# Mutating a minibinder against a Bacillales AIG2-like protein

The starting design is a 90-residue minibinder that rests mainly on its second helix. Its target is a gamma-glutamylcyclotransferase AIG2-like domain-containing protein from Bacillales.

Target sequence: MAERRYRVFVYGTLLTGEDNHPIAAPYVRDVRPGKVKGRLYNVGLYPALVLGEEGEVEGEWLTVTEEGLKAMDELEDYGEGRDDNEYERVWVRDVCQPLEGYVYVYRPEKAVGLPLIPSGSWRHRKENM

Starting binder: MYEYYAARRQLALYNREGHREGMRRTQRLIAEVNAALARLPPGSEAARENRFRRFILQQRLLKYQSDFQSTEAIIRRVERRMEELRRQGQ

The two are predicted to dock like this:
Amino acid sequence: MAERRYRVFVYGTLLTGEDNHPIAAPYVRDVRPGKVKGRLYNVGLYPALVLGEEGEVEGEWLTVTEEGLKAMDELEDYGEGRDDNEYERVWVRDVCQPLEGYVYVYRPEKAVGLPLIPSGSWRHRKENM
Amino acid sequence: MYEYYAARRQLALYNREGHREGMRRTQRLIAEVNAALARLPPGSEAARENRFRRFILQQRLLKYQSDFQSTEAIIRRVERRMEELRRQGQ
């Protein structure tokens, strides 16, 4: 019986080598670098992505099992149909590659007043200080 | 100008309550997991699954705590601006 798989673009603490990657790691079946259109904001201990036509955000496409998607939903406190989600899980396409899947994002109004990460890279957020 | 900051304040207050509710919801779930763990054999698969879930929820709680603190800082900054503008209108 074939295992269901999902592609999820990650750009913060779920990246390989970052503190929360172990939450996804047991369920990861493939990892590929990627980019999506939008802007990255510094929330403090983690970033938030706002999708848009301007800017690029660097990250990774994780191919995960259904259990992996559920673990990430629990981390992000995402639930279908809720009006109080901190992040929304939406569909996105890679900038250049024929890859698409889910990503956790802020609605634009939630990012008002947060510092922009100009590089679009959580890993390299301190290099532009 | 005052009305702009008043609108930003209202959004920040709303967001702060959302973060507070997220913390409470997450704390309740952690308590439920701890109660379940207390009834499970420590080496069981169920105990391992519950410890992993607790780790996830602990990371979620840290995120909400950070969000709450950031939103508090926004509120303080906006309230200072509103008070400055009120005094200038005197």

All structures and binding effects here are computed, and none are measured.

The binder's Phe52, Phe55 and Ile56 cover the target's Ile23. Its Arg25, Arg53, Arg60 and Lys63 pair with acidic target residues, while Ser66, Asp67 and Ser70 meet the target's Val43–Tyr46 loop. Each step mutates the baseline, the best binder so far, and is compared with it.

## 1. How do Lys63 to Glu and Arg77 to Glu affect the bound state?

It is predicted to be strongly destabilised. Lys63 forms a salt bridge with the target's Glu76 and packs on Tyr46, whereas the binder's Arg77 only grazes Gly113. The variant has no reliable placement. Putting an acid beside Glu76 is the likelier cause, although neither mutation is tested alone.

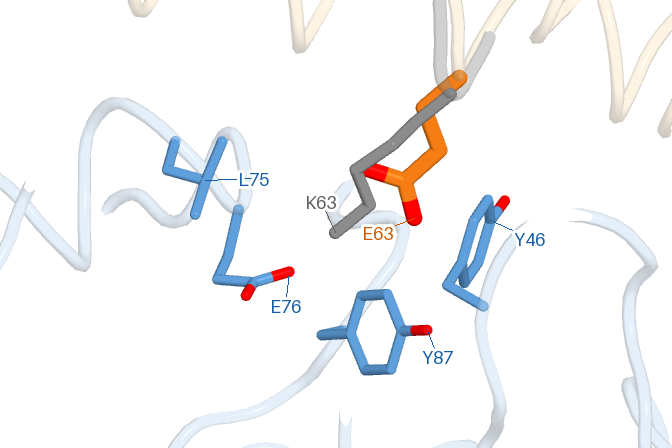
Lys63 to Glu overlaid on the baseline pose near Tyr46 and Glu76, with the old side chain gray, the new one orange and target residues blue. Each close-up shows one of several predicted models, with close polar atoms joined by dashes; a bond that most other predictions lack is treated as absent in the text.

## 2. What happens to binding with Arg53 to Tyr and Ser66 to Gln?

Predicted binding gets much weaker, with no convincing complex. Tyrosine cannot keep Arg53's salt bridge to the target's Glu74, and glutamine may crowd Leu45, where the small serine sits. Either could be responsible.

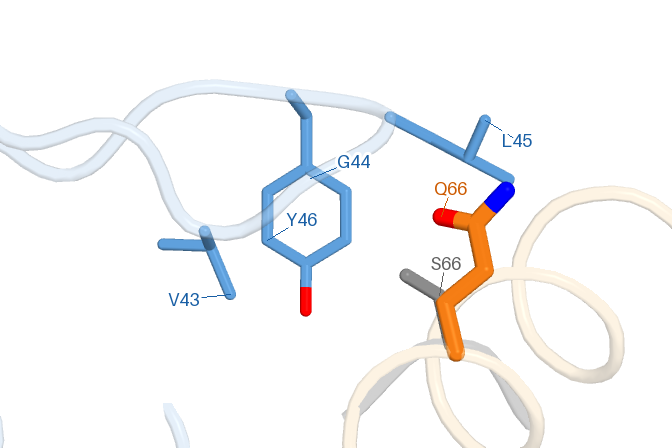
Ser66 to Gln overlaid on the baseline pose beside the target's Val43–Tyr46 loop.

## 3. Is the variant with Arg53 to His and Leu57 to Phe a stronger binder or a weaker one?

A far weaker one in the model, which cannot place it confidently. Both original residues lie against the target's Glu74. Shortening the charged one while enlarging its neighbour may spoil that fit.

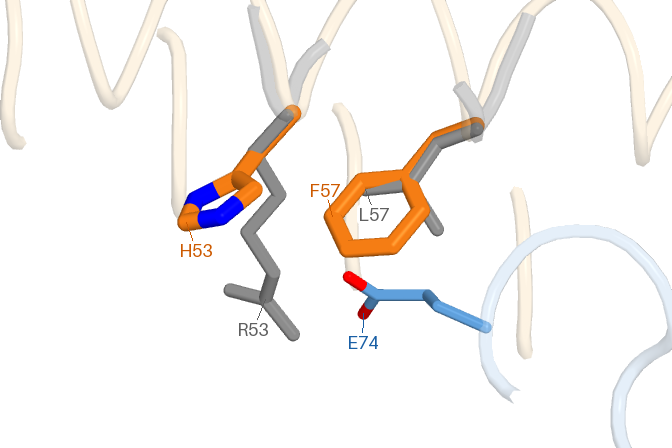
Arg53 to His and Leu57 to Phe overlaid on the baseline pose at Glu74.

## 4. Do Arg53 to Val and Arg60 to Lys leave binding intact?

No, they severely impair predicted binding, and the pose becomes uncertain. Valine removes the charge facing the target's Glu74. Lysine stays positive, but may not match Arg60's ability both to hydrogen-bond to the Glu74 backbone and to pair with Asp77.

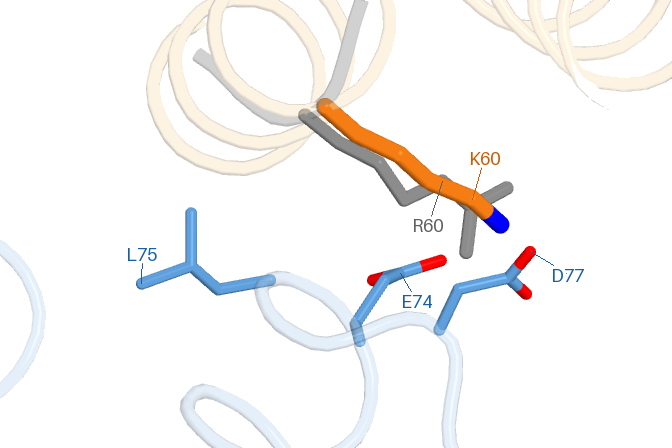
Arg60 to Lys overlaid on the baseline pose near Glu74, Leu75 and Asp77.

## 5. Might Leu57 to Glu with Gln59 to Val bind more poorly?

Yes, much poorer binding is expected, and no dependable pose emerges. Glu57 would put a negative charge beside the target's Glu74. Valine may also be too short to reproduce Gln59's packing on Asn20 and Ile23.

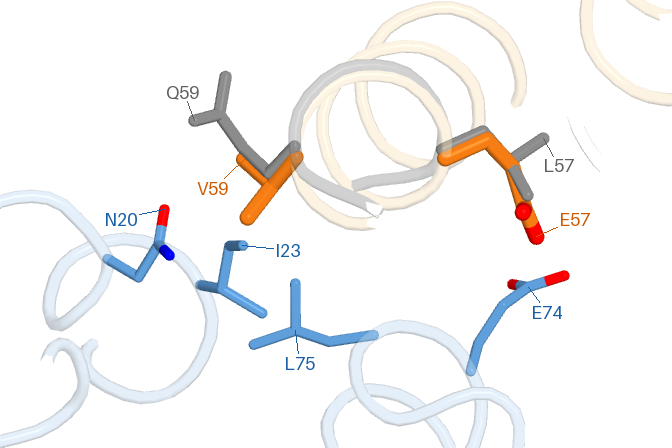
Leu57 to Glu and Gln59 to Val overlaid on the baseline pose near Asn20, Ile23 and Glu74.

## 6. Is the Ile56 to Leu variant predicted to bind more strongly?

No, it appears to bind far more weakly, with no settled pose. Ile56 nestles among the target's Ile23, Ala71, Glu74 and Leu75. Leucine is the same size but branches farther from the backbone, so this pocket seems to select for shape as well as hydrophobicity.

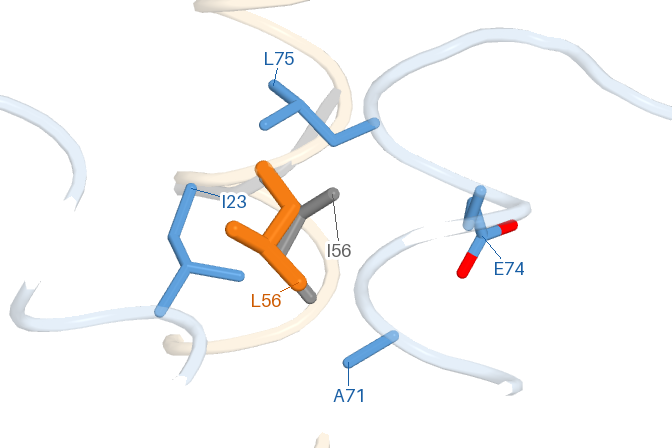
Ile56 to Leu overlaid on the baseline pose among Ile23, Ala71, Glu74 and Leu75.

## 7. What is the impact of Ala12 to Leu and Leu57 to Val on the bound state?

It is stabilised in the model. Ala12 has no steady contact, but Leu12 reaches the target's Val112 from the first helix, and Val57 still packs on Glu74. The binder's Asn15 and Ser66 gain hydrogen bonds to the backbones of the target's Glu109 and Leu45, respectively. The added hydrophobic contact plausibly helps, and both mutations enter the baseline.

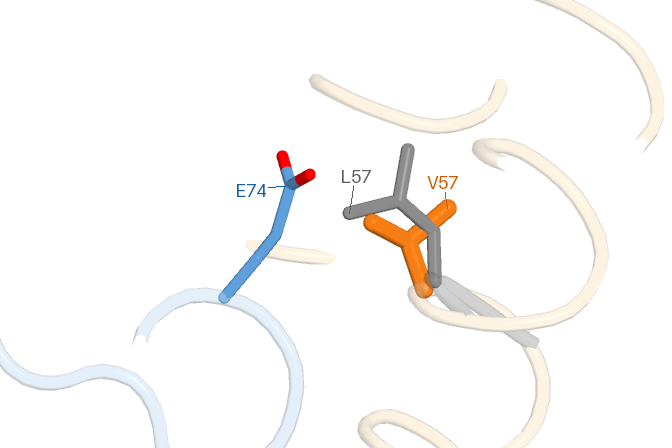
Leu57 to Val beside the target's Glu74.

## 8. What happens if we go with Phe52 to Met and Ser66 to Trp?

Predicted binding weakens. Phe52 packs on the target's Ile23 and Tyr27, while methionine merely brushes Pro22. Trp66 spreads over Val43, Gly44 and Leu45 and hydrogen-bonds to the Val43 backbone, but the binder's Ser70 loses its own bond there, and Gln59 leaves Ile23. The extra loop coverage apparently cannot offset these losses.

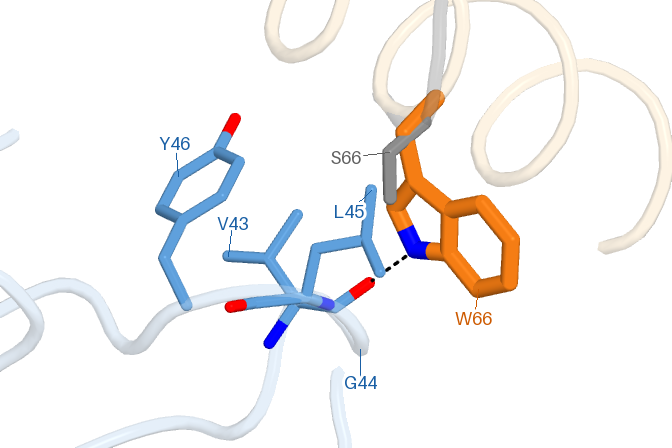
Ser66 to Trp against the target's Val43–Tyr46 loop.

## 9. Does Ser66 to His make a stronger binder or a weaker one?

A weaker one, by prediction. Histidine keeps serine's packing on the target's Leu45 but loses the hydrogen bond to its backbone, which may explain the decline.

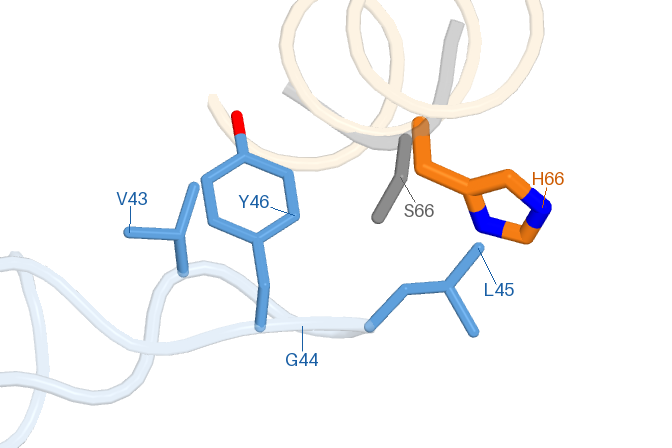
Ser66 to His beside the target's Leu45 and neighbouring loop residues.

## 10. Does Arg8 to Met leave binding intact?

Yes, and it improves predicted binding. Both residues pack on the target's Val112, but uncharged methionine is probably the better partner for a nonpolar side chain. The binder's Lys63 also gains a salt bridge to Glu86. Met8 is carried forward.

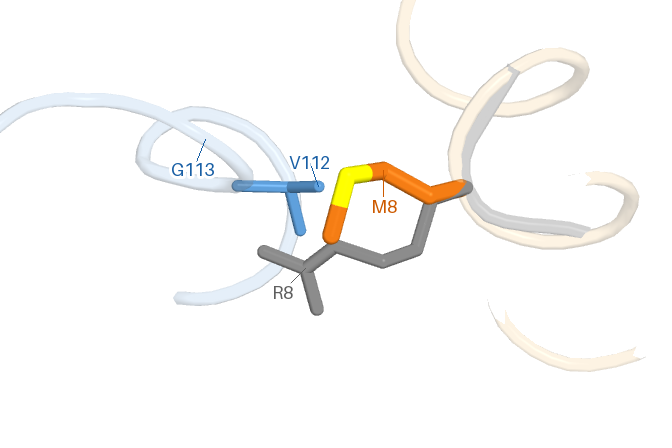
Arg8 to Met near the target's Val112 and Gly113.

## 11. Might the Arg24 to Glu variant bind more poorly?

No, binding is expected to be similar. Neither side chain touches the target steadily, which is probably why reversing the charge matters so little. The baseline keeps Arg24.

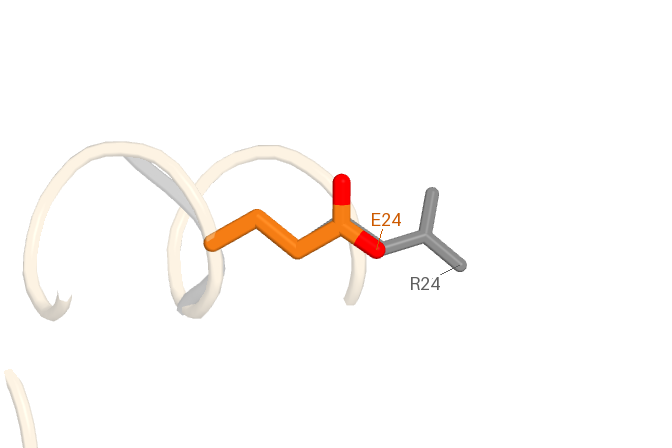
Arg24 to Glu, with no target residue near enough to draw.

## 12. Is the variant with Ser66 to His and Asp67 to Ala predicted to bind more strongly?

Yes, it appears to. Asp67 packs on the target's Val43 but lies near the like-charged Glu86. Alanine removes that charge and only lightly touches Val43 and Tyr46. His66 again gives up the bond to Leu45, while the binder's Lys63 swaps Glu86 for Glu76 and regains a backbone hydrogen bond to Tyr46.

Since His66 alone fares worse on the step 9 baseline, relief of repulsion at position 67 is the likelier benefit. Both mutations are kept.

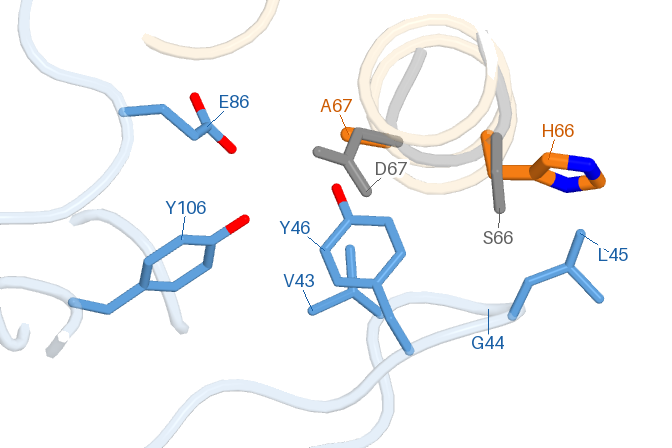
Ser66 to His and Asp67 to Ala near the target's Val43–Tyr46 loop and Glu86.

## 13. How do Gln59 to Arg and Ala67 to Phe affect the bound state?

Its predicted stability is essentially unaltered. Arg59 stays on the target's Ile23 and hydrogen-bonds to Asn20, where glutamine only packs. Phe67 contacts Val43, Tyr46, Glu86 and Tyr87. The binder's His66 gains bonds to the loop backbone, but Lys63 loses its bond to Tyr46. The added contacts bring no evident gain, and the baseline stands.

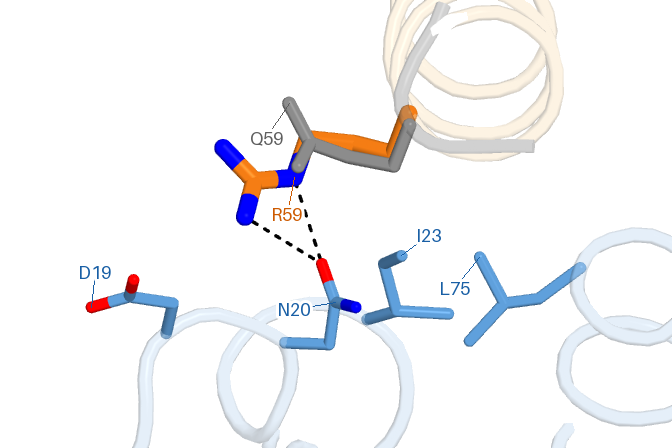
Gln59 to Arg near the target's Asn20 and Ile23.

## 14. What happens to binding with Arg53 to His and His66 to Phe?

Predicted binding is roughly unchanged, so neither is kept. His53 trades the salt bridge to the target's Glu74 for a hydrogen bond, and Phe66 packs on Gly44 as well as Leu45. Arg53 thus looks replaceable here. That casts suspicion on Phe57 in step 3, although the improved baseline may simply be more forgiving.

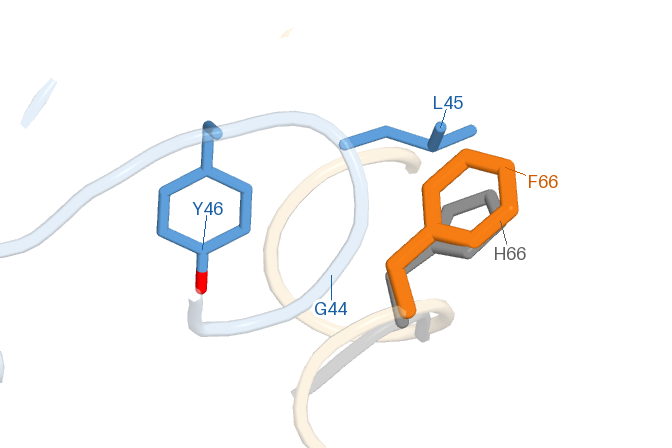
His66 to Phe beside the target's Gly44, Leu45 and Tyr46.

## 15. Is the variant with Ile56 to Arg and Val57 to Lys a stronger binder or a weaker one?

A much weaker one is predicted, with no trustworthy pose. Positive charges might seem suited to the target's Glu74, which both original residues touch. However, Arg56 would force a long, charged group among Ile23, Ala71 and Leu75. That probably dominates, though Lys57 is not tested separately.

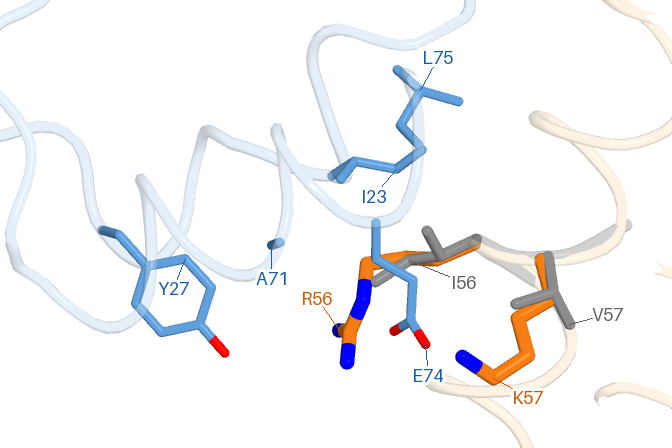
Ile56 to Arg and Val57 to Lys overlaid on the baseline pose near Ile23, Glu74 and Leu75.

## 16. Do Met1 to Leu and Val57 to Leu leave binding intact?

Yes, predicted binding is essentially untouched, and the baseline stays. Position 1 has no steady target contact with either residue, and Leu57 packs on the target's Glu74 as valine does. This suggests that Leu12 supplies the gain in step 7.

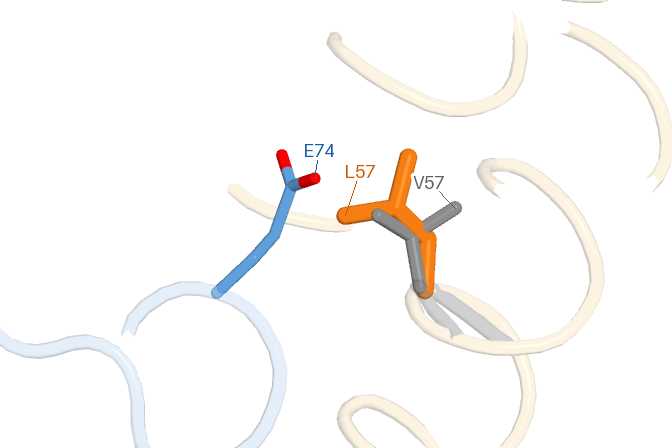
Val57 to Leu beside the target's Glu74.

## What does this target want from a binder?

The best design comes from step 12 and carries Met8, Leu12, Val57, His66 and Ala67. Its interface is confidently modelled, and it is predicted to bind far better than the start.

Final binder: MYEYYAAMRQLLLYNREGHREGMRRTQRLIAEVNAALARLPPGSEAARENRFRRFIVQQRLLKYQHAFQSTEAIIRRVERRMEELRRQGQ

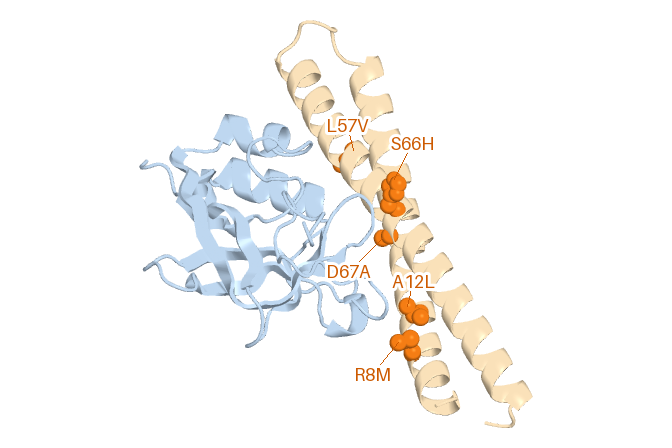
The final complex, with the target pale blue, the binder pale orange and the mutated side chains as orange spheres.

The predictions favor a closely fitted hydrophobic core, with the binder's Ile56 in the target's Ile23–Ala71–Leu75 pocket and Phe52 and Phe55 alongside. Nonpolar residues at binder positions 8 and 12 add a second patch on the target's Val112.

They also favor keeping the binder's Arg60 and Lys63, which pair with the target's Asp77 and Glu76, though neither is mutated alone. Facing the target's Glu74, position 53 accepts arginine or, in the improved design, histidine, and position 57 suits valine or leucine. Position 67 appears best uncharged, while the preference at 66 seems to depend on its neighbours.

The changes to avoid are reshaping Ile56, even to leucine, and probably placing acids at binder positions 57, 63 or 67, beside the target's own negative charges.